Student: The target is Immunity protein 70, from bacteria: MVGLSASYFWFPVGTGNFLHAFFSTISYNLEPNGWGTKYPFLMKRLYSGNLENKFVPALLEEVKEIRNLLEAIPPSKVIWDIEDLSKQPPWGNDISPEITSLANYFANNRGEDLFELFKRAIQTAIDYDLDLKIKSL

The starting design is a 65-residue minibinder: SPSREELRESAEFFLEFAEEEGDTELAELVRRALEALKQGDMRGFERALREFWAASERNRRDERR

Where do they meet?

Tutor: The target offers strand residues F9, W10, P12, K135, S136 and L137, loop residues Y8 and R110, and helical T124 and Y128. The binder's first helix runs along Y8, F9 and W10 toward L137, while its third helix reaches from Y8 to K135, S136 and L137. All the structures and outcomes we discuss are computed predictions, not laboratory measurements.

Student: Call the best design so far the parent. What does S3M do, near the start of the binder's first helix?

Tutor: It gives a predicted gain. Serine touches the target's Y128, whereas methionine reaches F9 as well, so its longer, nonpolar side chain probably helps by bridging these rings. The binder's E16 loses its salt bridge to target R110, yet this design becomes the parent.

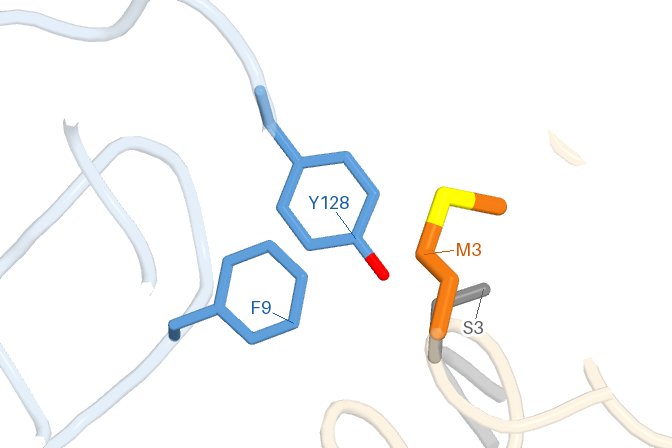
S3M beside target F9 and Y128, with the old side chain gray, the new one orange and target residues blue. Here and below, any dashes link polar atoms that lie close in one sampled model; the text counts only contacts that most of the models share.

Student: What about E46L, in the third helix?

Tutor: Predicted affinity decreases. Leucine lies against the target's Y8 as glutamate does, but that ring loses the binder's F45 and meets its W53 instead. This rearrangement may be less favorable, and E46 stays.

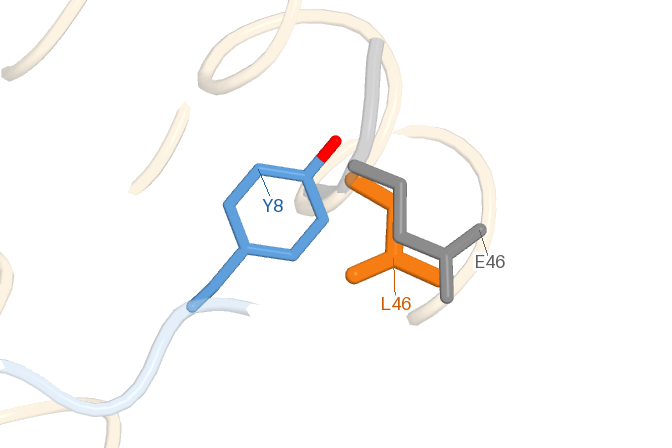
E46L next to target Y8.

Student: How does F17L fare, in the first helix?

Tutor: It brings a large predicted loss and is dropped. Leucine still touches target L137, but the binder's F13 no longer does, while its R50 settles against target Y8. A broad aromatic ring probably covers L137 better than a smaller, branched side chain.

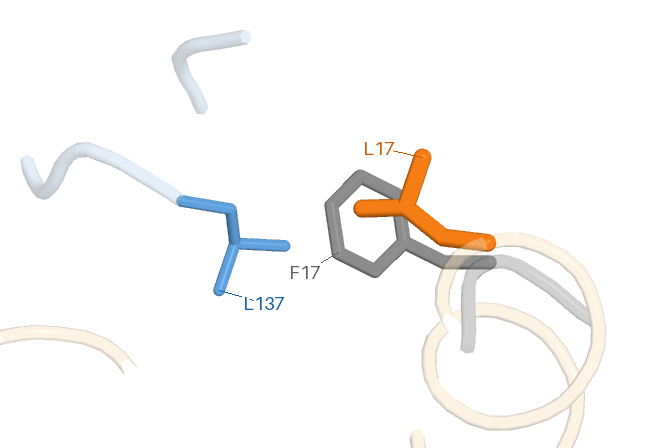
F17L beside target L137.

Student: And L7M, earlier in that helix?

Tutor: That is predicted to impair binding severely, so L7 remains. Both side chains meet the target's Y8 and F9, so the contacts alone don't explain it. Leucine's shape may fit these rings better than flexible methionine does.

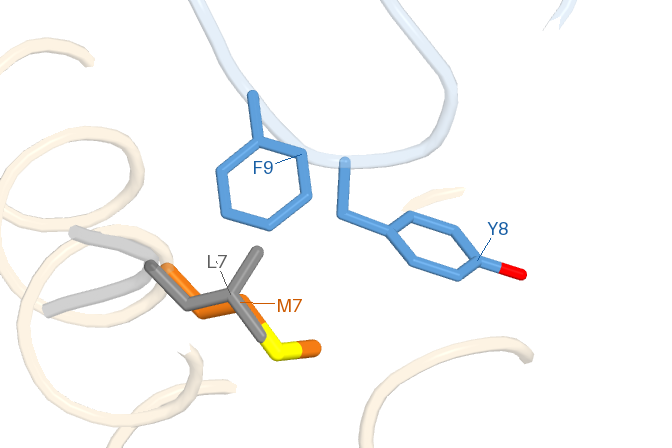
L7M with target Y8 and F9.

Student: Back in the third helix, what happens with E46W?

Tutor: The design is inferior by the score and is set aside. Tryptophan keeps the contact with target Y8, which again trades the binder's F45 for W53. The salt bridge from binder E16 to target R110 returns without offsetting the loss. As with leucine, a hydrophobic replacement seems to disturb the arrangement around Y8.

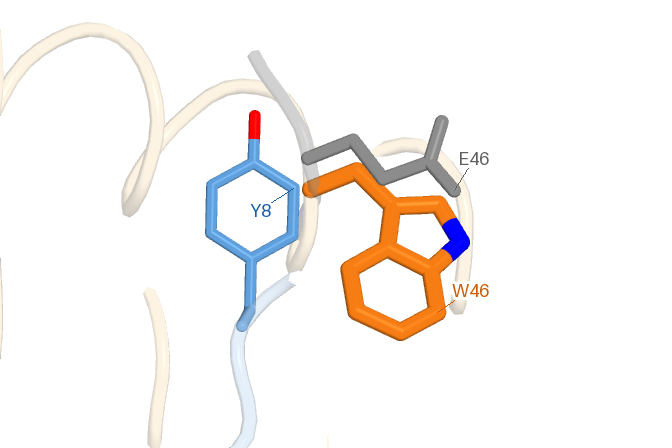
E46W next to target Y8.

Student: What does E6L do in the first helix?

Tutor: Predicted affinity is about the same. Leucine retains glutamate's contact with target F9 and adds the neighboring F11, while binder F13 reaches target R110. Touching more of the target is not necessarily an advantage, and the parent keeps E6.

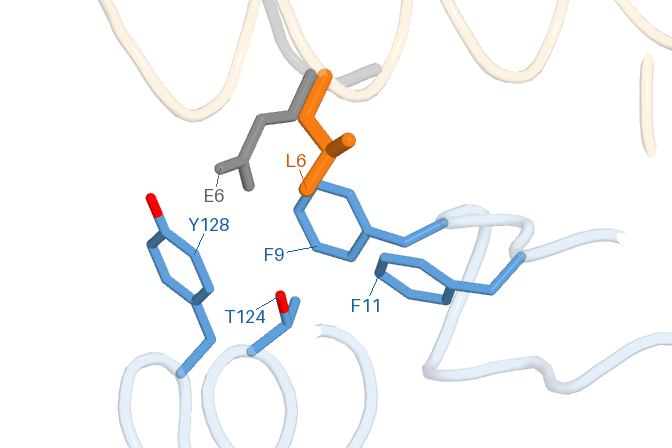
E6L among target F9, F11, T124 and Y128.

Student: Suppose the substitution is E46D?

Tutor: It is level with the parent by the score, so E46 stays. Aspartate remains against target Y8 and adds a hydrogen bond to it. Taken with the leucine and tryptophan designs, this suggests that the position suits an acidic side chain of either length.

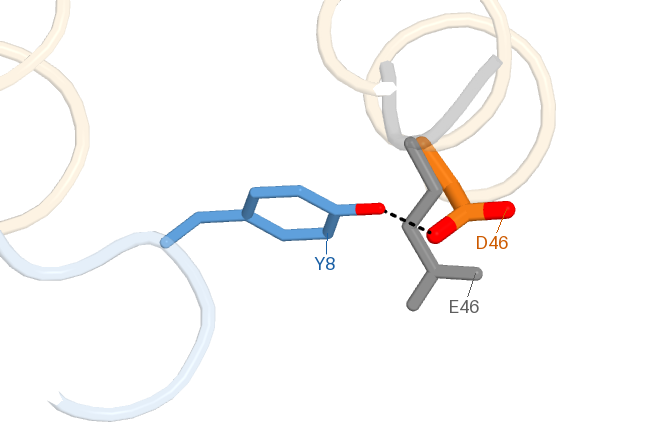
E46D beside target Y8.

Student: And R50M, a turn further along the third helix?

Tutor: There is no clear predicted gain or loss. Arginine only grazes target Y8, while methionine rests against it. That closer contact apparently adds little, and the substitution is not carried forward.

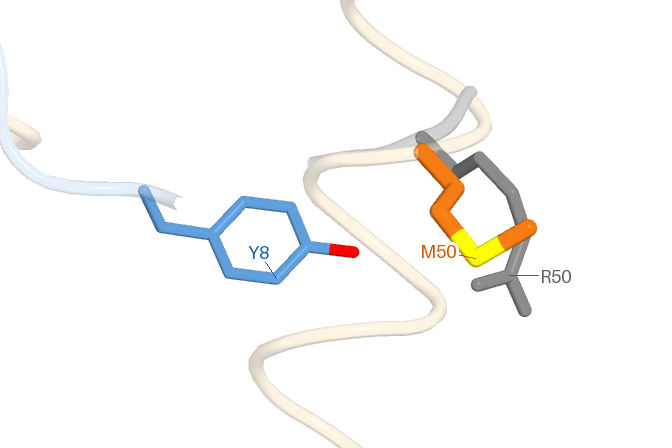
R50M near target Y8.

Student: What about P2H, at the start of the first helix?

Tutor: Predicted binding hardly moves, and P2 is retained. Neither proline nor histidine makes lasting contact with the target, which probably explains the indifference.

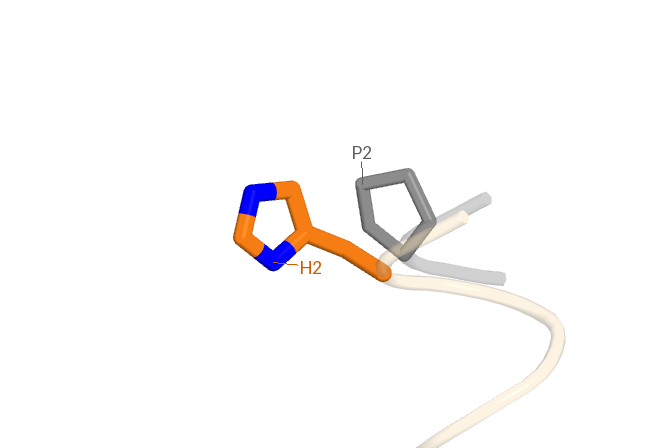
P2H, with no target residue close enough to be drawn.

Student: How does L7F compare with the parent?

Tutor: It is far inferior by the score and is discarded. Phenylalanine meets target Y8 and F9 just as leucine does, so again the contacts give no clear cause. With methionine also faring badly, the position appears to need a particular shape as well as hydrophobicity.

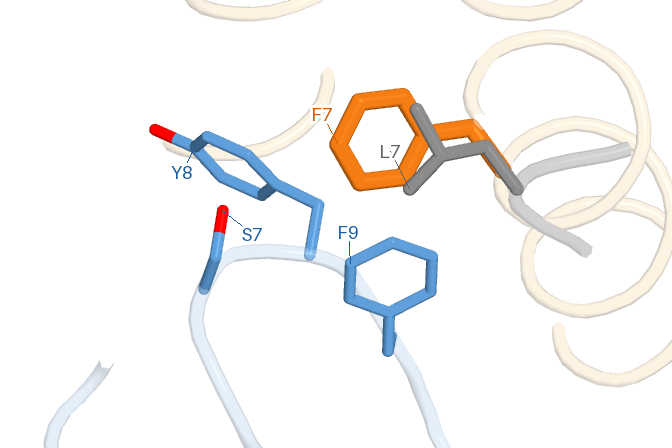
L7F with target S7, Y8 and F9.

Student: What comes of S10A, in the middle of the first helix?

Tutor: Predicted affinity is essentially unchanged. Alanine still nestles against target F9 and W10, but lacks the hydroxyl that hydrogen-bonds to the backbone of W10. A small side chain's fit may matter more here than that bond. The parent keeps serine.

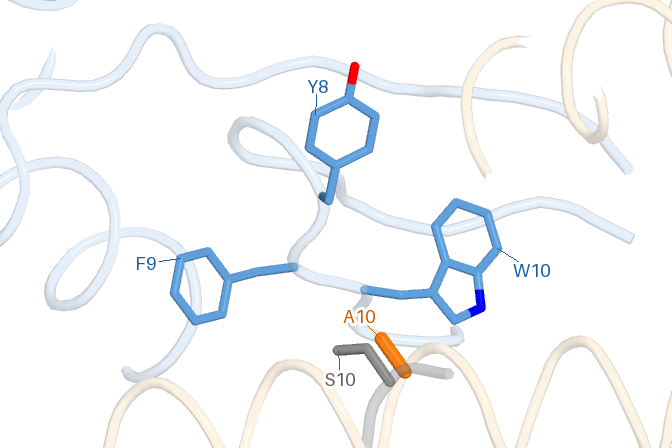
S10A beside target Y8, F9 and W10.

Student: And R60K, late in the third helix?

Tutor: It is predicted to leave binding much as it is, so R60 stays. Both residues touch target L137 and hydrogen-bond to the backbone of S136. Lysine exchanges arginine's packing against S136 for a further hydrogen bond to it, so either long, basic side chain seems to serve.

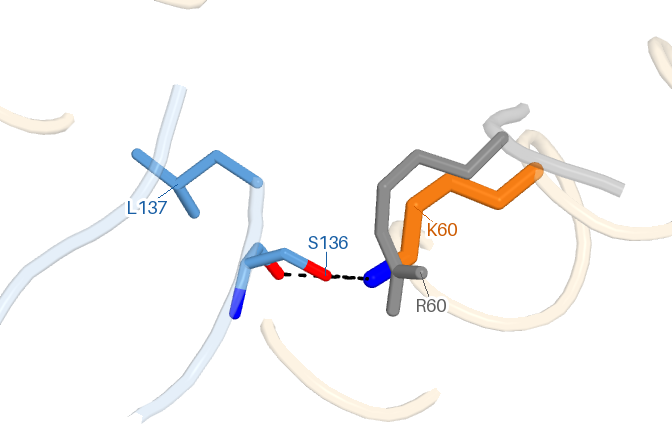
R60K with target S136 and L137.

Student: L7I swaps leucine for its isomer. What follows?

Tutor: A predicted loss, though milder than with methionine or phenylalanine. Isoleucine keeps the contacts with target Y8 and F9. Elsewhere, binder F17 reaches target M1 and binder E46 hydrogen-bonds to Y8. Even moving the branch closer to the backbone seems to spoil the fit, and leucine remains.

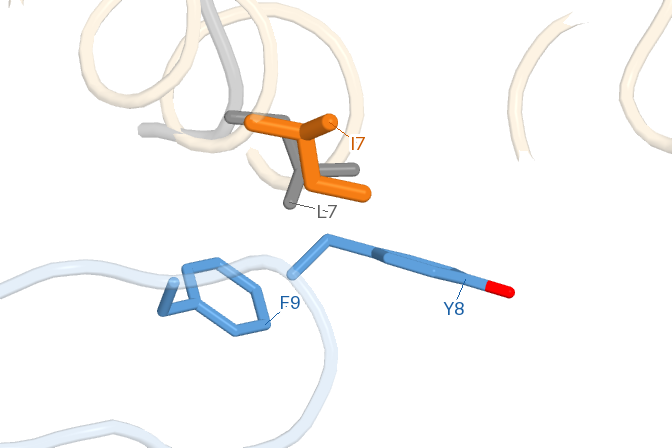
L7I next to target Y8 and F9.

Student: What does F14K do, in the first helix?

Tutor: Predicted affinity decreases sharply. Phenylalanine spans the target's W10 and L137, whereas lysine keeps only W10 and brings a charge to a nonpolar patch, which is probably costly. Binder F13 gains contact with target R110, E16 regains its salt bridge there, and binder F17 meets target M1. These don't compensate, so F14 stays.

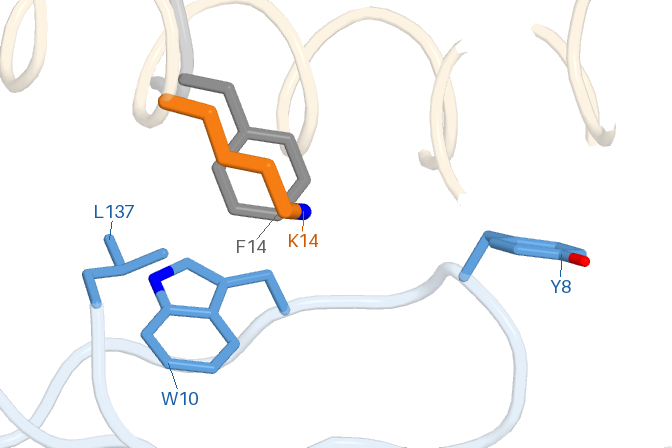
F14K among target Y8, W10 and L137.

Student: And F17T, a turn along?

Tutor: That is predicted to impair binding greatly, and it is not kept. Threonine still touches target L137, and binder R50 gains a hydrogen bond to target Y8. Like leucine, though, this small, polar residue probably cannot replace the ring's broad surface.

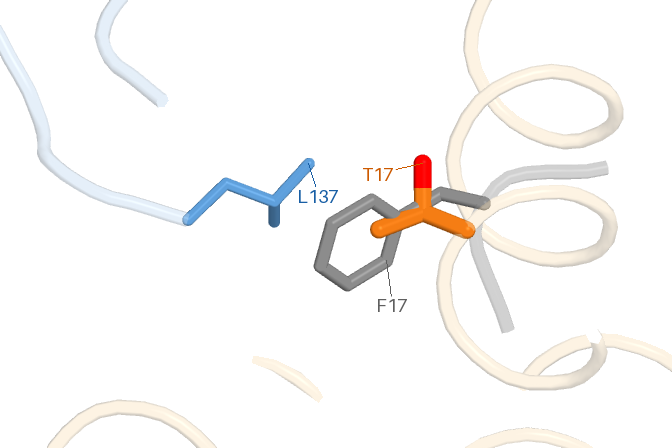
F17T beside target L137.

Student: What about R64Q, at the end of the third helix?

Tutor: The design roughly ties with the parent by the score, and R64 remains. Neither residue engages the target consistently. Binder R50 moves against target Y8, to no evident benefit.

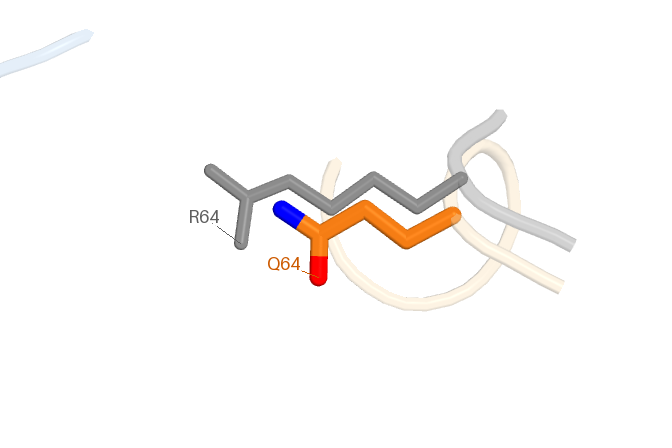
R64Q, with no target residue near enough to be shown.

Student: How does F14V fare?

Tutor: It gives a large predicted loss and is dropped. Valine touches target W10 but falls short of L137. Binder F13 also leaves L137 and meets target R110, while binder F17 picks up target M1. Since valine is uncharged, its result and lysine's together suggest that reaching across W10 and L137 is what matters.

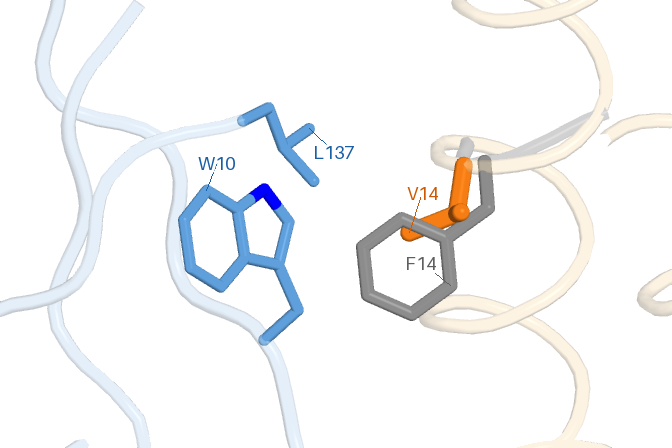
F14V with target W10 and L137.

Student: What happens with F17W?

Tutor: Predicted affinity holds about steady, so the parent keeps F17. Tryptophan lies against target L137 as phenylalanine does. Set beside leucine and threonine, this supports a need for a large aromatic face, with no reward for extra bulk.

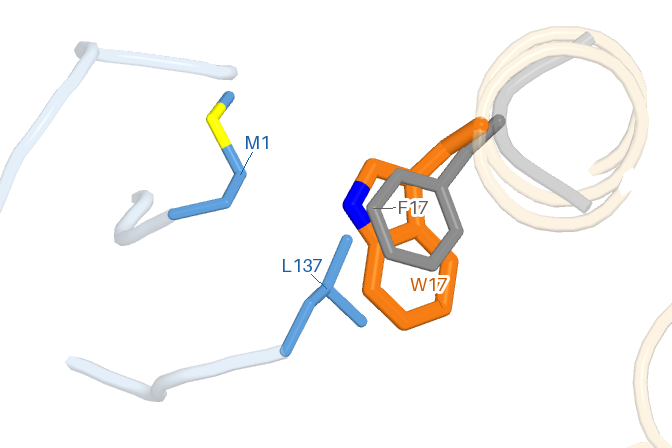
F17W near target M1 and L137.

Student: And F13M, also in the first helix?

Tutor: It is predicted to improve binding, and this design becomes the parent. Methionine keeps the contacts with target W10 and P12, gives up M1 and L137, and lies against R110, which regains its salt bridge with binder E16. The flexible chain may fit better between W10, P12 and R110. The bridge alone is an unlikely explanation, since it also appears with E46W and F14K.

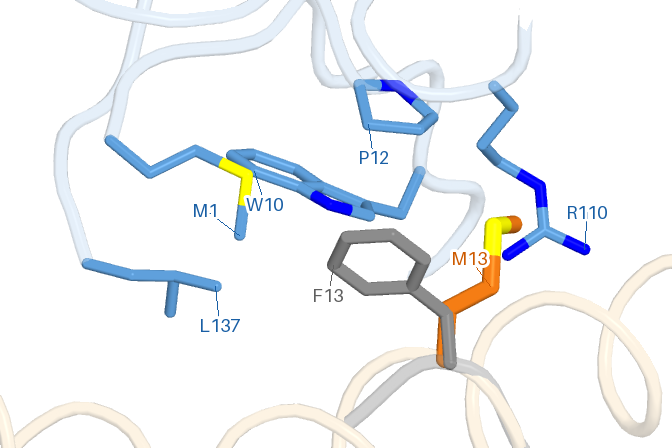
F13M among target M1, W10, P12, R110 and L137.

Student: Which design is best overall?

Tutor: The one carrying S3M and F13M, which is superior to the start by the score and has a confidently predicted interface. Its sequence is: SPMREELRESAEMFLEFAEEEGDTELAELVRRALEALKQGDMRGFERALREFWAASERNRRDERR

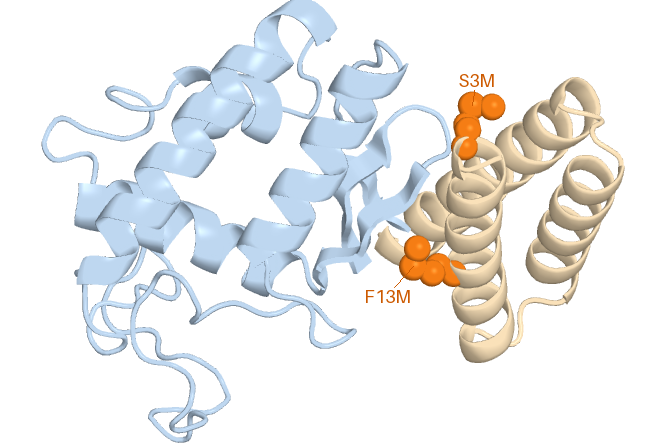
The whole final complex, with the target pale blue, the binder pale orange and the side chains from S3M and F13M as orange spheres.

Student: So what does this target want from a binder?

Tutor: The predictions favor a closely fitted hydrophobic face on the first helix. That means leucine at binder position 7 against target Y8 and F9, phenylalanine at 14 across target W10 and L137, and phenylalanine or tryptophan at 17 over L137. Methionine is favored at 3, beside target F9 and Y128, and at 13, beside target W10, P12 and R110. Position 10 accepts serine or alanine.

On the third helix, the predictions favor an acidic residue at 46 beside target Y8, and accept arginine or lysine at 60 beside target S136. The binder's F45, L49, F52 and W53 also line the interface, though no substitution tests them. The changes to avoid are reshaping position 7, removing the rings at 14 or 17, and making 46 hydrophobic. Added nonpolar contact at 6 or 50 brings no predicted benefit, so how well a side chain fits appears to count for more than how much it touches.